Q: What surface of the target does this antibody cover?

A: The target is a DUF4913 domain-containing protein from Actinomycetaceae. The antibody Fv covers a patch of helices and neighbouring loops, where tryptophans, leucines and valines lie among charged and polar side chains.

Q: Here are the sequences, numbered sequentially along each chain, without an antibody numbering scheme.

Target: MSNEEQTPDLYYPTVDVFVRSFLVRIYERALPKGRMTWCPQWWKHDEAVYRLQALWLAWEHMRVNDGPISSAQWLVSYADPIMTVLLDNDGPFKGCSVEGGHRDLRPHPDGELPCEVADPQAIAPRE

Starting Fv: VH: QVQLVQSGAEVKKPGASVKVSCKASGYGFDYDSYHWVRQAPGQGLEWMGRIFPGLSVKKYAPRLQDRVTMTRDTSTSTVYMELSSLRSEDTAVYYCARTPFLRIPDVKQELYWGQGTTVTVSS VL: DVVMTQSPLSLPVTLGQPASISCKSSQSLLDDEGENLLNWFQQRPGQSPRRLIYKASNRDSGVPDRFSGSGSGTDFTLKISRVEAEDVGVYYCMQDDATSFTFGQGTRLEIK

Predicted structure:
Amino acid sequence: MSNEEQTPDLYYPTVDVFVRSFLVRIYERALPKGRMTWCPQWWKHDEAVYRLQALWLAWEHMRVNDGPISSAQWLVSYADPIMTVLLDNDGPFKGCSVEGGHRDLRPHPDGELPCEVADPQAIAPRE
Amino acid sequence: QVQLVQSGAEVKKPGASVKVSCKASGYGFDYDSYHWVRQAPGQGLEWMGRIFPGLSVKKYAPRLQDRVTMTRDTSTSTVYMELSSLRSEDTAVYYCARTPFLRIPDVKQELYWGQGTTVTVSS
Amino acid sequence: DVVMTQSPLSLPVTLGQPASISCKSSQSLLDDEGENLLNWFQQRPGQSPRRLIYKASNRDSGVPDRFSGSGSGTDFTLKISRVEAEDVGVYYCMQDDATSFTFGQGTRLEIK
């Protein structure tokens, strides 16, 4: 059997194309100051990169494998929860805005989630 | 430090198959694309195809699509190119190349090449 | 199907003199963001290709200032302001449209 029809290529070849050509166009909305925000340079935020690349892969997979209902399932199960987190003013884009652009908030000790070492003897000695 | 390490040189007879591996190190194996490009002696670069390992999605050059198969093994971060029904004109250096999942304006996009694998097809 | 055509295919140059390589595509290489998806590669004898220029005009890391790229749409140029002995090799233009690679035929640069 010919295999050319069995595995369509990616519709959006990279996550940035997916975001600018599709995702932000379906999430067009007012962003009330103090409640919602977006970063035009979203790729500068590791959490956004991780979430959006996962969202893109889910879209590409479901488009091929899950039939016509996949758009509703993708929206409800993945896109809306992810975008709710990203657009939250206290979320990963805090300090950024559409109007003001990306702001490099300098890392401050409380920005990263702390992780204590559970076994101090597992740490290699420092020189 | 992304590196692409390819399998060693191969000598094959016409009609055989060859399978070349390309092992990636570093982050992002599932999200990057992997291209195969070959170069016959004294000739230019010929694109053979591309695999996206995250979903095992492939696109092959039309001239080769009947004979080329690209696969991956996620557990070893390795992509493979298999070329069947070898001919003497398939004698070439075979390269894998890795392109990143982001193509943002003004952001440098790293492009990595493997060291090349020489495949010699002789009767 | 995009076709990439380089000229000249052979380029003998005197050390210290400028060199210029043309690449023409059968279709515009502009993407929807206005970026030209055109790369320039150098391949020294026996080595893997090395990218010199991405997005038509941006030098890759570690590429000397004597290399520059220009052009837009369908017409692109790679220039070497002063050819050095280490510049001997074959130069390729390439479109990377995020799906596939399309190469020009190559331009062999040699020292006279």

How are the mutations judged?

A: Structures and outcomes alike come from comparing computed models, and nothing is measured. Each trial makes one mutation in the reference, meaning the best design so far.

Q: How does heavy-chain Tyr31Phe change binding to the target?

A: It sharply erodes predicted binding. In the reference, this CDR-H1 tyrosine rests against target Gln53 and Leu57. With phenylalanine, the antibody cannot be placed reliably, so there are no new contacts to inspect. Only the hydroxyl is removed, which suggests that it matters, though the contacts do not show why.

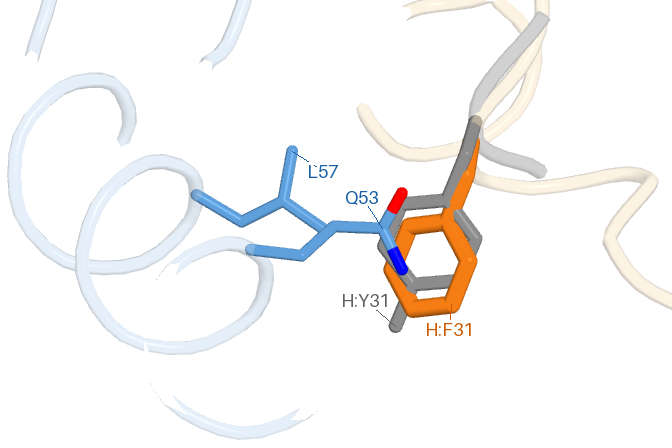
Heavy-chain Tyr31Phe, with the old side chain in gray, the new one in orange, and target Gln53 and Leu57 in blue. In every panel, a dashed line is a polar contact in that particular model; some don't hold up in repeat predictions, and the text doesn't count them.

Q: Should heavy-chain Arg103Lys be considered a downgrade from the reference?

A: Yes, a predicted downgrade. The CDR-H3 arginine lies against target Thr14, and its backbone hydrogen-bonds to target Asp16. The lysine variant yields no dependable model of the complex. Since both residues are positive, arginine's reach or flat guanidinium group may be what counts.

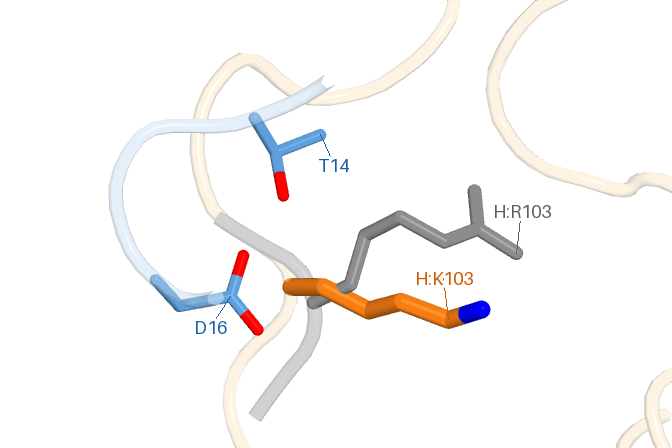
Heavy-chain Arg103Lys beside target Thr14 and Asp16.

Q: Is binding preserved, improved or reduced following heavy-chain Ile104Val?

A: Improved, in the prediction, and this variant becomes the reference. Valine touches target Asp16 and Trp43, just as isoleucine does. Elsewhere in CDR-H3, Leu102 gains contact with target Trp43, and Asp106 gains a hydrogen bond to target Gln41. Trimming a methyl group may let the loop settle more closely.

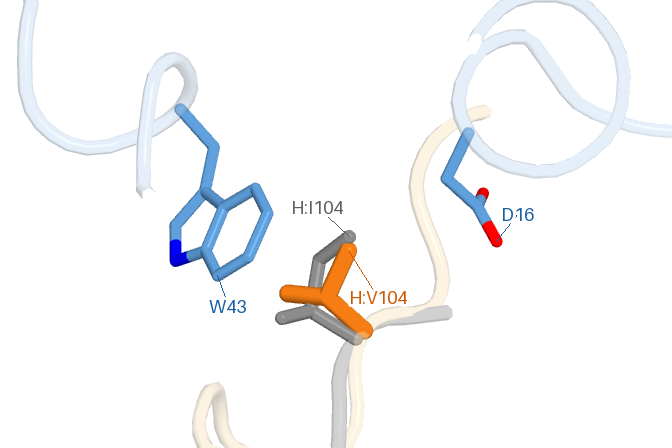
Heavy-chain Ile104Val with target Asp16 and Trp43.

Q: What does heavy-chain Asp106Glu do to binding?

A: It leaves modelled binding about as is, and the aspartate stays. That CDR-H3 residue hydrogen-bonds to target Gln41 and Trp43 and leans on the tryptophan, whereas the longer glutamate only grazes both. Those bonds therefore seem to contribute little.

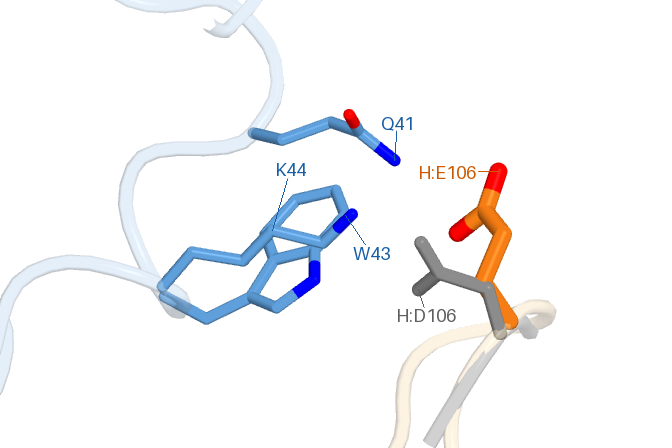
Heavy-chain Asp106Glu near target Gln41, Trp43 and Lys44.

Q: Is heavy-chain Val104Pro a step down from the reference?

A: No, a predicted upgrade, and it is carried forward. Proline gives up valine's contact with target Asp16 but stays on target Trp43. Heavy-chain Pro105 now meets that tryptophan too, and heavy-chain Leu102 reaches target Val49. Proline restricts the backbone and sits well against aromatic rings, so it may hold CDR-H3 in a shape that suits this patch.

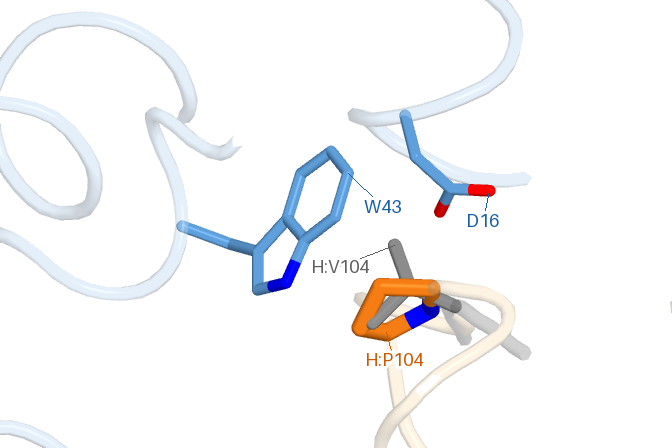
Heavy-chain Val104Pro alongside target Asp16 and Trp43.

Q: Does binding hold, rise or fall with heavy-chain Arg50His?

A: It is predicted to fall steeply. The CDR-H2 arginine forms a salt bridge with target Asp9, and with histidine no trustworthy arrangement of the complex emerges. Histidine is shorter and mostly uncharged at neutral pH, so it probably cannot stand in as the aspartate's partner.

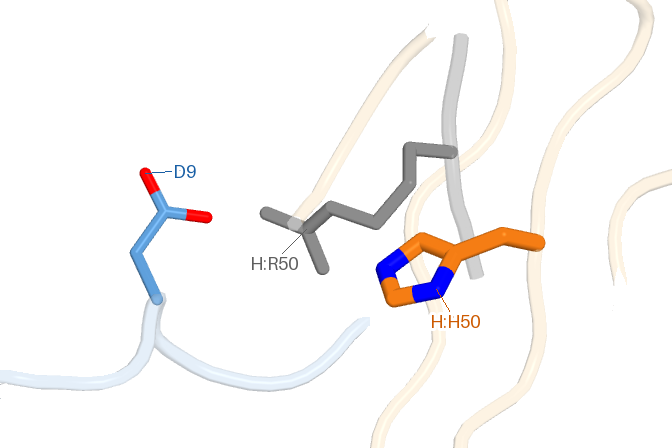
Heavy-chain Arg50His with target Asp9.

Q: Briefly, how does heavy-chain Lys58Asn affect binding?

A: It greatly weakens computed binding. This CDR-H2 lysine has no consistent target contact in the current reference, and the asparagine variant's position on the target is uncertain. Losing a positive charge near an acidic stretch of the target could matter, but these contacts do not explain the result.

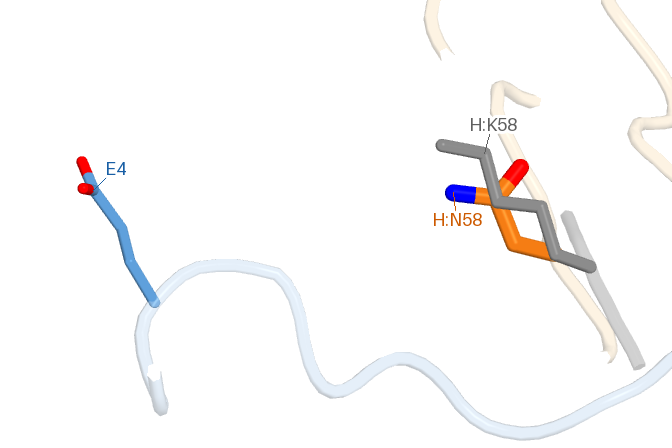
Heavy-chain Lys58Asn shown with target Glu4.

Q: Would heavy-chain Phe101Val count as a downgrade?

A: No, essentially a lateral move in the prediction, so the reference stands. The CDR-H3 phenylalanine touches target Val15, Val49, Gln53 and Trp56, and shares a backbone-to-backbone hydrogen bond with that Val15. Valine keeps only the hydrogen bond and the Trp56 contact. Heavy-chain Leu102 and Asp106 also lose some packing, while heavy-chain Leu55 picks up target His61. The aromatic ring appears dispensable despite all it touches.

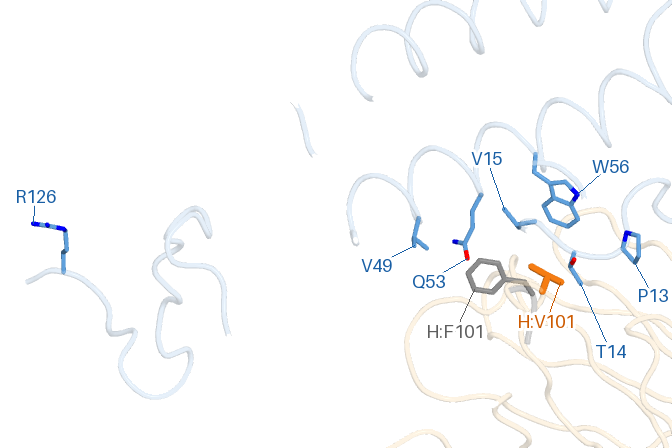
Heavy-chain Phe101Val among target Val15, Val49, Gln53 and Trp56.

Q: Is binding preserved, improved or reduced with heavy-chain Phe101Asn?

A: Predicted binding is improved, making this the reference. Asparagine also sheds much of the ring's packing while retaining the backbone bond to target Val15 and the contact with target Trp56. Unlike valine, it adds a hydrogen bond to the backbone of target Pro13, a plausible source of the gain. That gain comes even though heavy-chain Leu102 leaves target Trp43 and heavy-chain Asp106 loses its bonds to target Gln41 and Trp43.

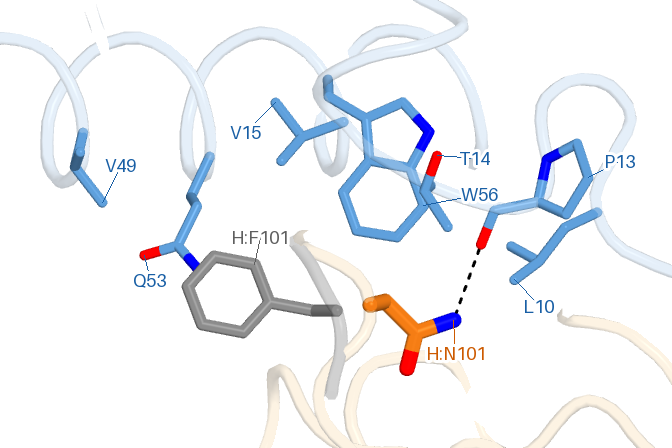
Heavy-chain Phe101Asn with target Pro13, Val15, Val49, Gln53 and Trp56.

Q: How does light-chain Asp32Ile change binding?

A: It leaves predicted binding much the same and is not kept. The CDR-L1 aspartate forms a salt bridge with target Arg20, while isoleucine simply rests against that arginine. Light-chain Glu33 also loses its bridge to it and ends up near the like-charged target Asp16. Either these charge pairs add little, or the new packing offsets their loss.

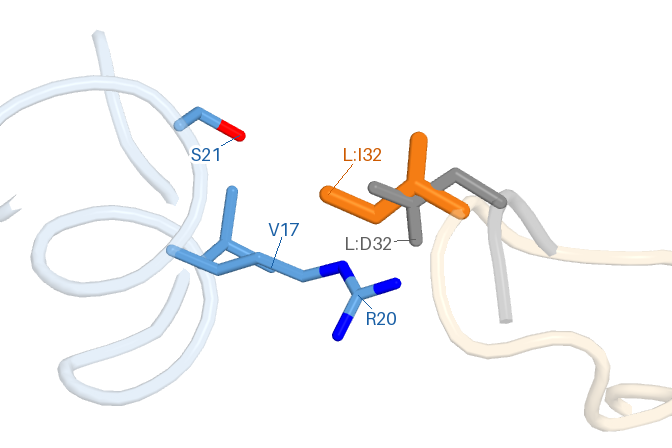
Light-chain Asp32Ile beside target Val17, Arg20 and Ser21.

Q: Should light-chain Thr99Val be ranked below the reference?

A: No, the two come out about level in the models, and threonine remains. This CDR-L3 residue only brushes target Asp9 and Pro13. Valine, similar in size but nonpolar, makes fuller contact with the proline, and heavy-chain Asp106 regains its bonds to target Gln41 and Trp43, all without evident benefit.

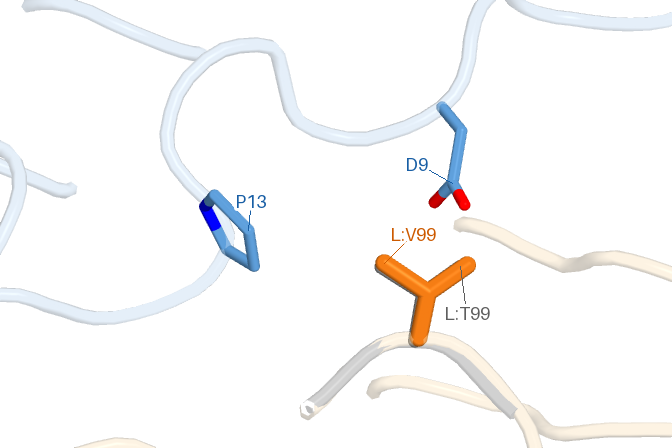
Light-chain Thr99Val near target Asp9 and Pro13.

Q: After heavy-chain Tyr27Met, is binding the same, stronger or weaker?

A: It is expected to be about the same, so the reference is unchanged. The CDR-H1 tyrosine lies against target Ala124, in a loop near the C-terminus, while methionine finds no lasting contact. This looks like a peripheral interaction that the complex can spare.

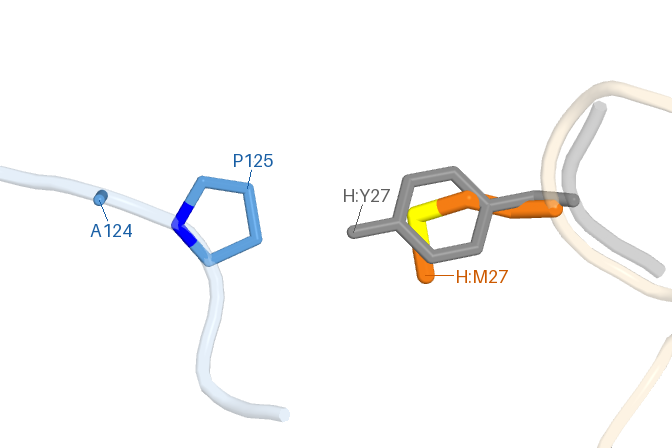
Heavy-chain Tyr27Met with target Ala124 and Pro125.

Q: What effect does heavy-chain Leu55His have on binding?

A: It erodes predicted binding severely. The CDR-H2 leucine sits against target Leu57, Glu60 and His61. Histidine trades target Leu57 for Leu10 and hydrogen-bonds to the backbone of target Glu60. Although heavy-chain Leu102 and Asp106 recover contacts, heavy-chain Arg50 loses its salt bridge to target Asp9, and heavy-chain Asn101 its bond to target Pro13. The polar ring may shift the antibody away from more valuable interactions.

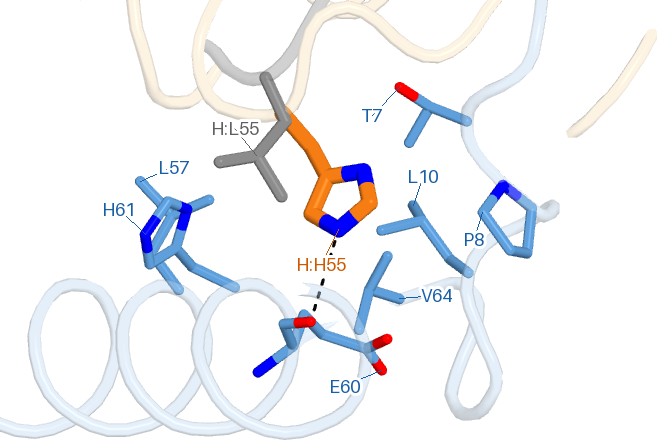
Heavy-chain Leu55His among target Leu10, Leu57, Glu60 and His61.

Q: Is the heavy-chain Ser56Phe variant a downgrade?

A: Yes, it is modelled as one. The CDR-H2 serine hydrogen-bonds to target Glu4, whereas phenylalanine merely skims target Glu4 and Thr7. The bond from heavy-chain Asn101 to target Pro13 disappears too. A bulky ring with no hydroxyl is probably a poor neighbour for that carboxylate.

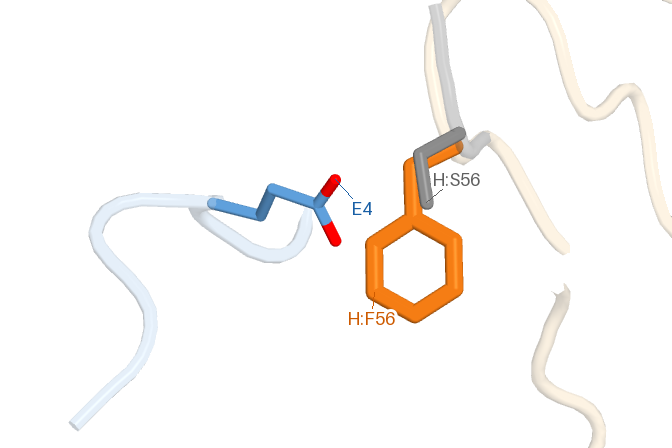
Heavy-chain Ser56Phe beside target Glu4.

Q: Does heavy-chain Pro105Asn preserve, improve or reduce binding?

A: It roughly preserves predicted binding, and proline is retained. Asparagine loses this CDR-H3 proline's contact with target Trp43 and makes no stable one of its own. Heavy-chain Asp106, however, settles onto the tryptophan and hydrogen-bonds to it and to target Gln41, which may cover a small loss.

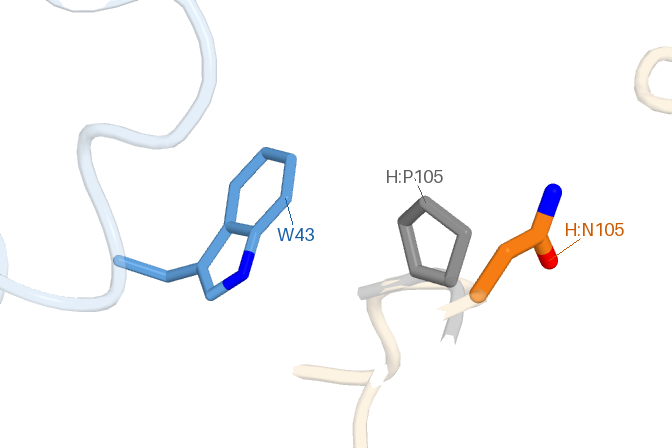
Heavy-chain Pro105Asn with target Trp43.

Q: How does heavy-chain Tyr31Phe change binding when made in the current reference?

A: It again cuts predicted binding sharply. This time the contacts are visible: phenylalanine keeps target Gln53 and Leu57 and adds target Tyr50. Meanwhile, heavy-chain Asn101 loses its bond to target Pro13, and heavy-chain Pro105 comes off target Trp43. The hydroxyl may help position the loops indirectly, though no hydrogen bond from it to the target appears.

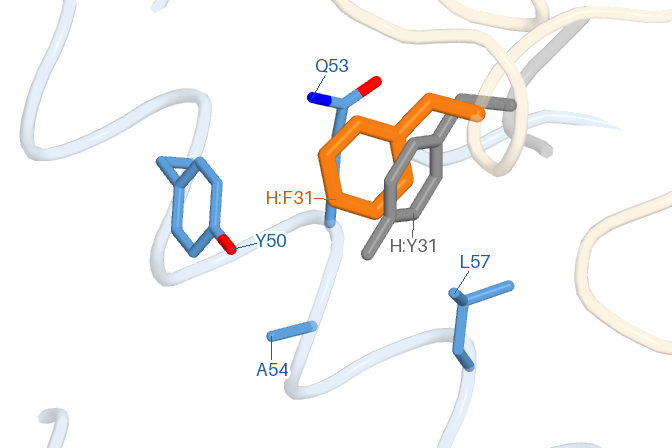
Heavy-chain Tyr31Phe with target Tyr50, Gln53, Ala54 and Leu57.

Q: Which design ranks highest overall?

A: The one with heavy-chain Phe101Asn and Ile104Pro, the latter reached by way of valine. Its predicted binding is far better than that of the starting Fv, and its interface is modelled with confidence.

Its sequence is: VH: QVQLVQSGAEVKKPGASVKVSCKASGYGFDYDSYHWVRQAPGQGLEWMGRIFPGLSVKKYAPRLQDRVTMTRDTSTSTVYMELSSLRSEDTAVYYCARTPNLRPPDVKQELYWGQGTTVTVSS VL: DVVMTQSPLSLPVTLGQPASISCKSSQSLLDDEGENLLNWFQQRPGQSPRRLIYKASNRDSGVPDRFSGSGSGTDFTLKISRVEAEDVGVYYCMQDDATSFTFGQGTRLEIK

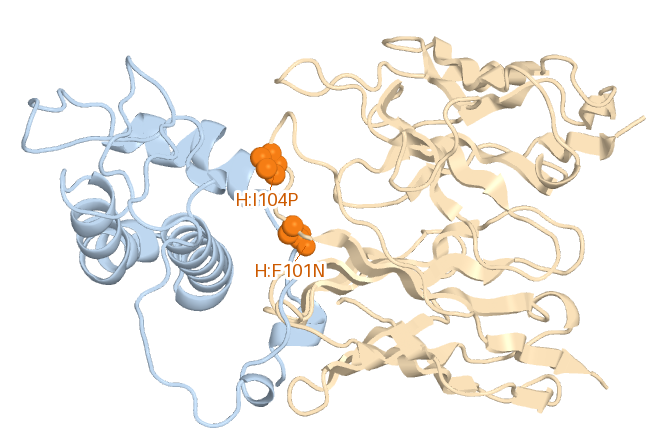
The whole complex, with the target in pale blue, the antibody in pale orange, and heavy-chain Asn101 and Pro104 as orange spheres.

Q: What does this target want from a binder?

A: The predictions favor an interface carried by the heavy-chain loops. In CDR-H3, they prefer asparagine at 101, bonding to the target backbone at Pro13 and Val15, and arginine at 103, against target Thr14. At 104, against target Trp43, proline ranks above valine, and valine above isoleucine.

In CDR-H1, they favor tyrosine at 31, hydroxyl included. In CDR-H2, they favor a long, positive arginine at 50 for target Asp9, a nonpolar leucine at 55 for the helix around target Leu57, and a small, polar serine at 56 for target Glu4. They also favor heavy-chain Lys58, which forms a salt bridge with that glutamate in the final model. Heavy-chain Phe52 and Leu102 cover hydrophobic target residues, but no trial tests them.

Heavy-chain positions 27, 105 and 106 and light-chain positions 32 and 99 each tolerate the one substitution tried. The changes to avoid, on these predictions, are all heavy-chain ones: phenylalanine at 31 or 56, histidine at 50 or 55, asparagine at 58 and lysine at 103. Neither a conservative swap nor an added contact is a guarantee of safety on this surface.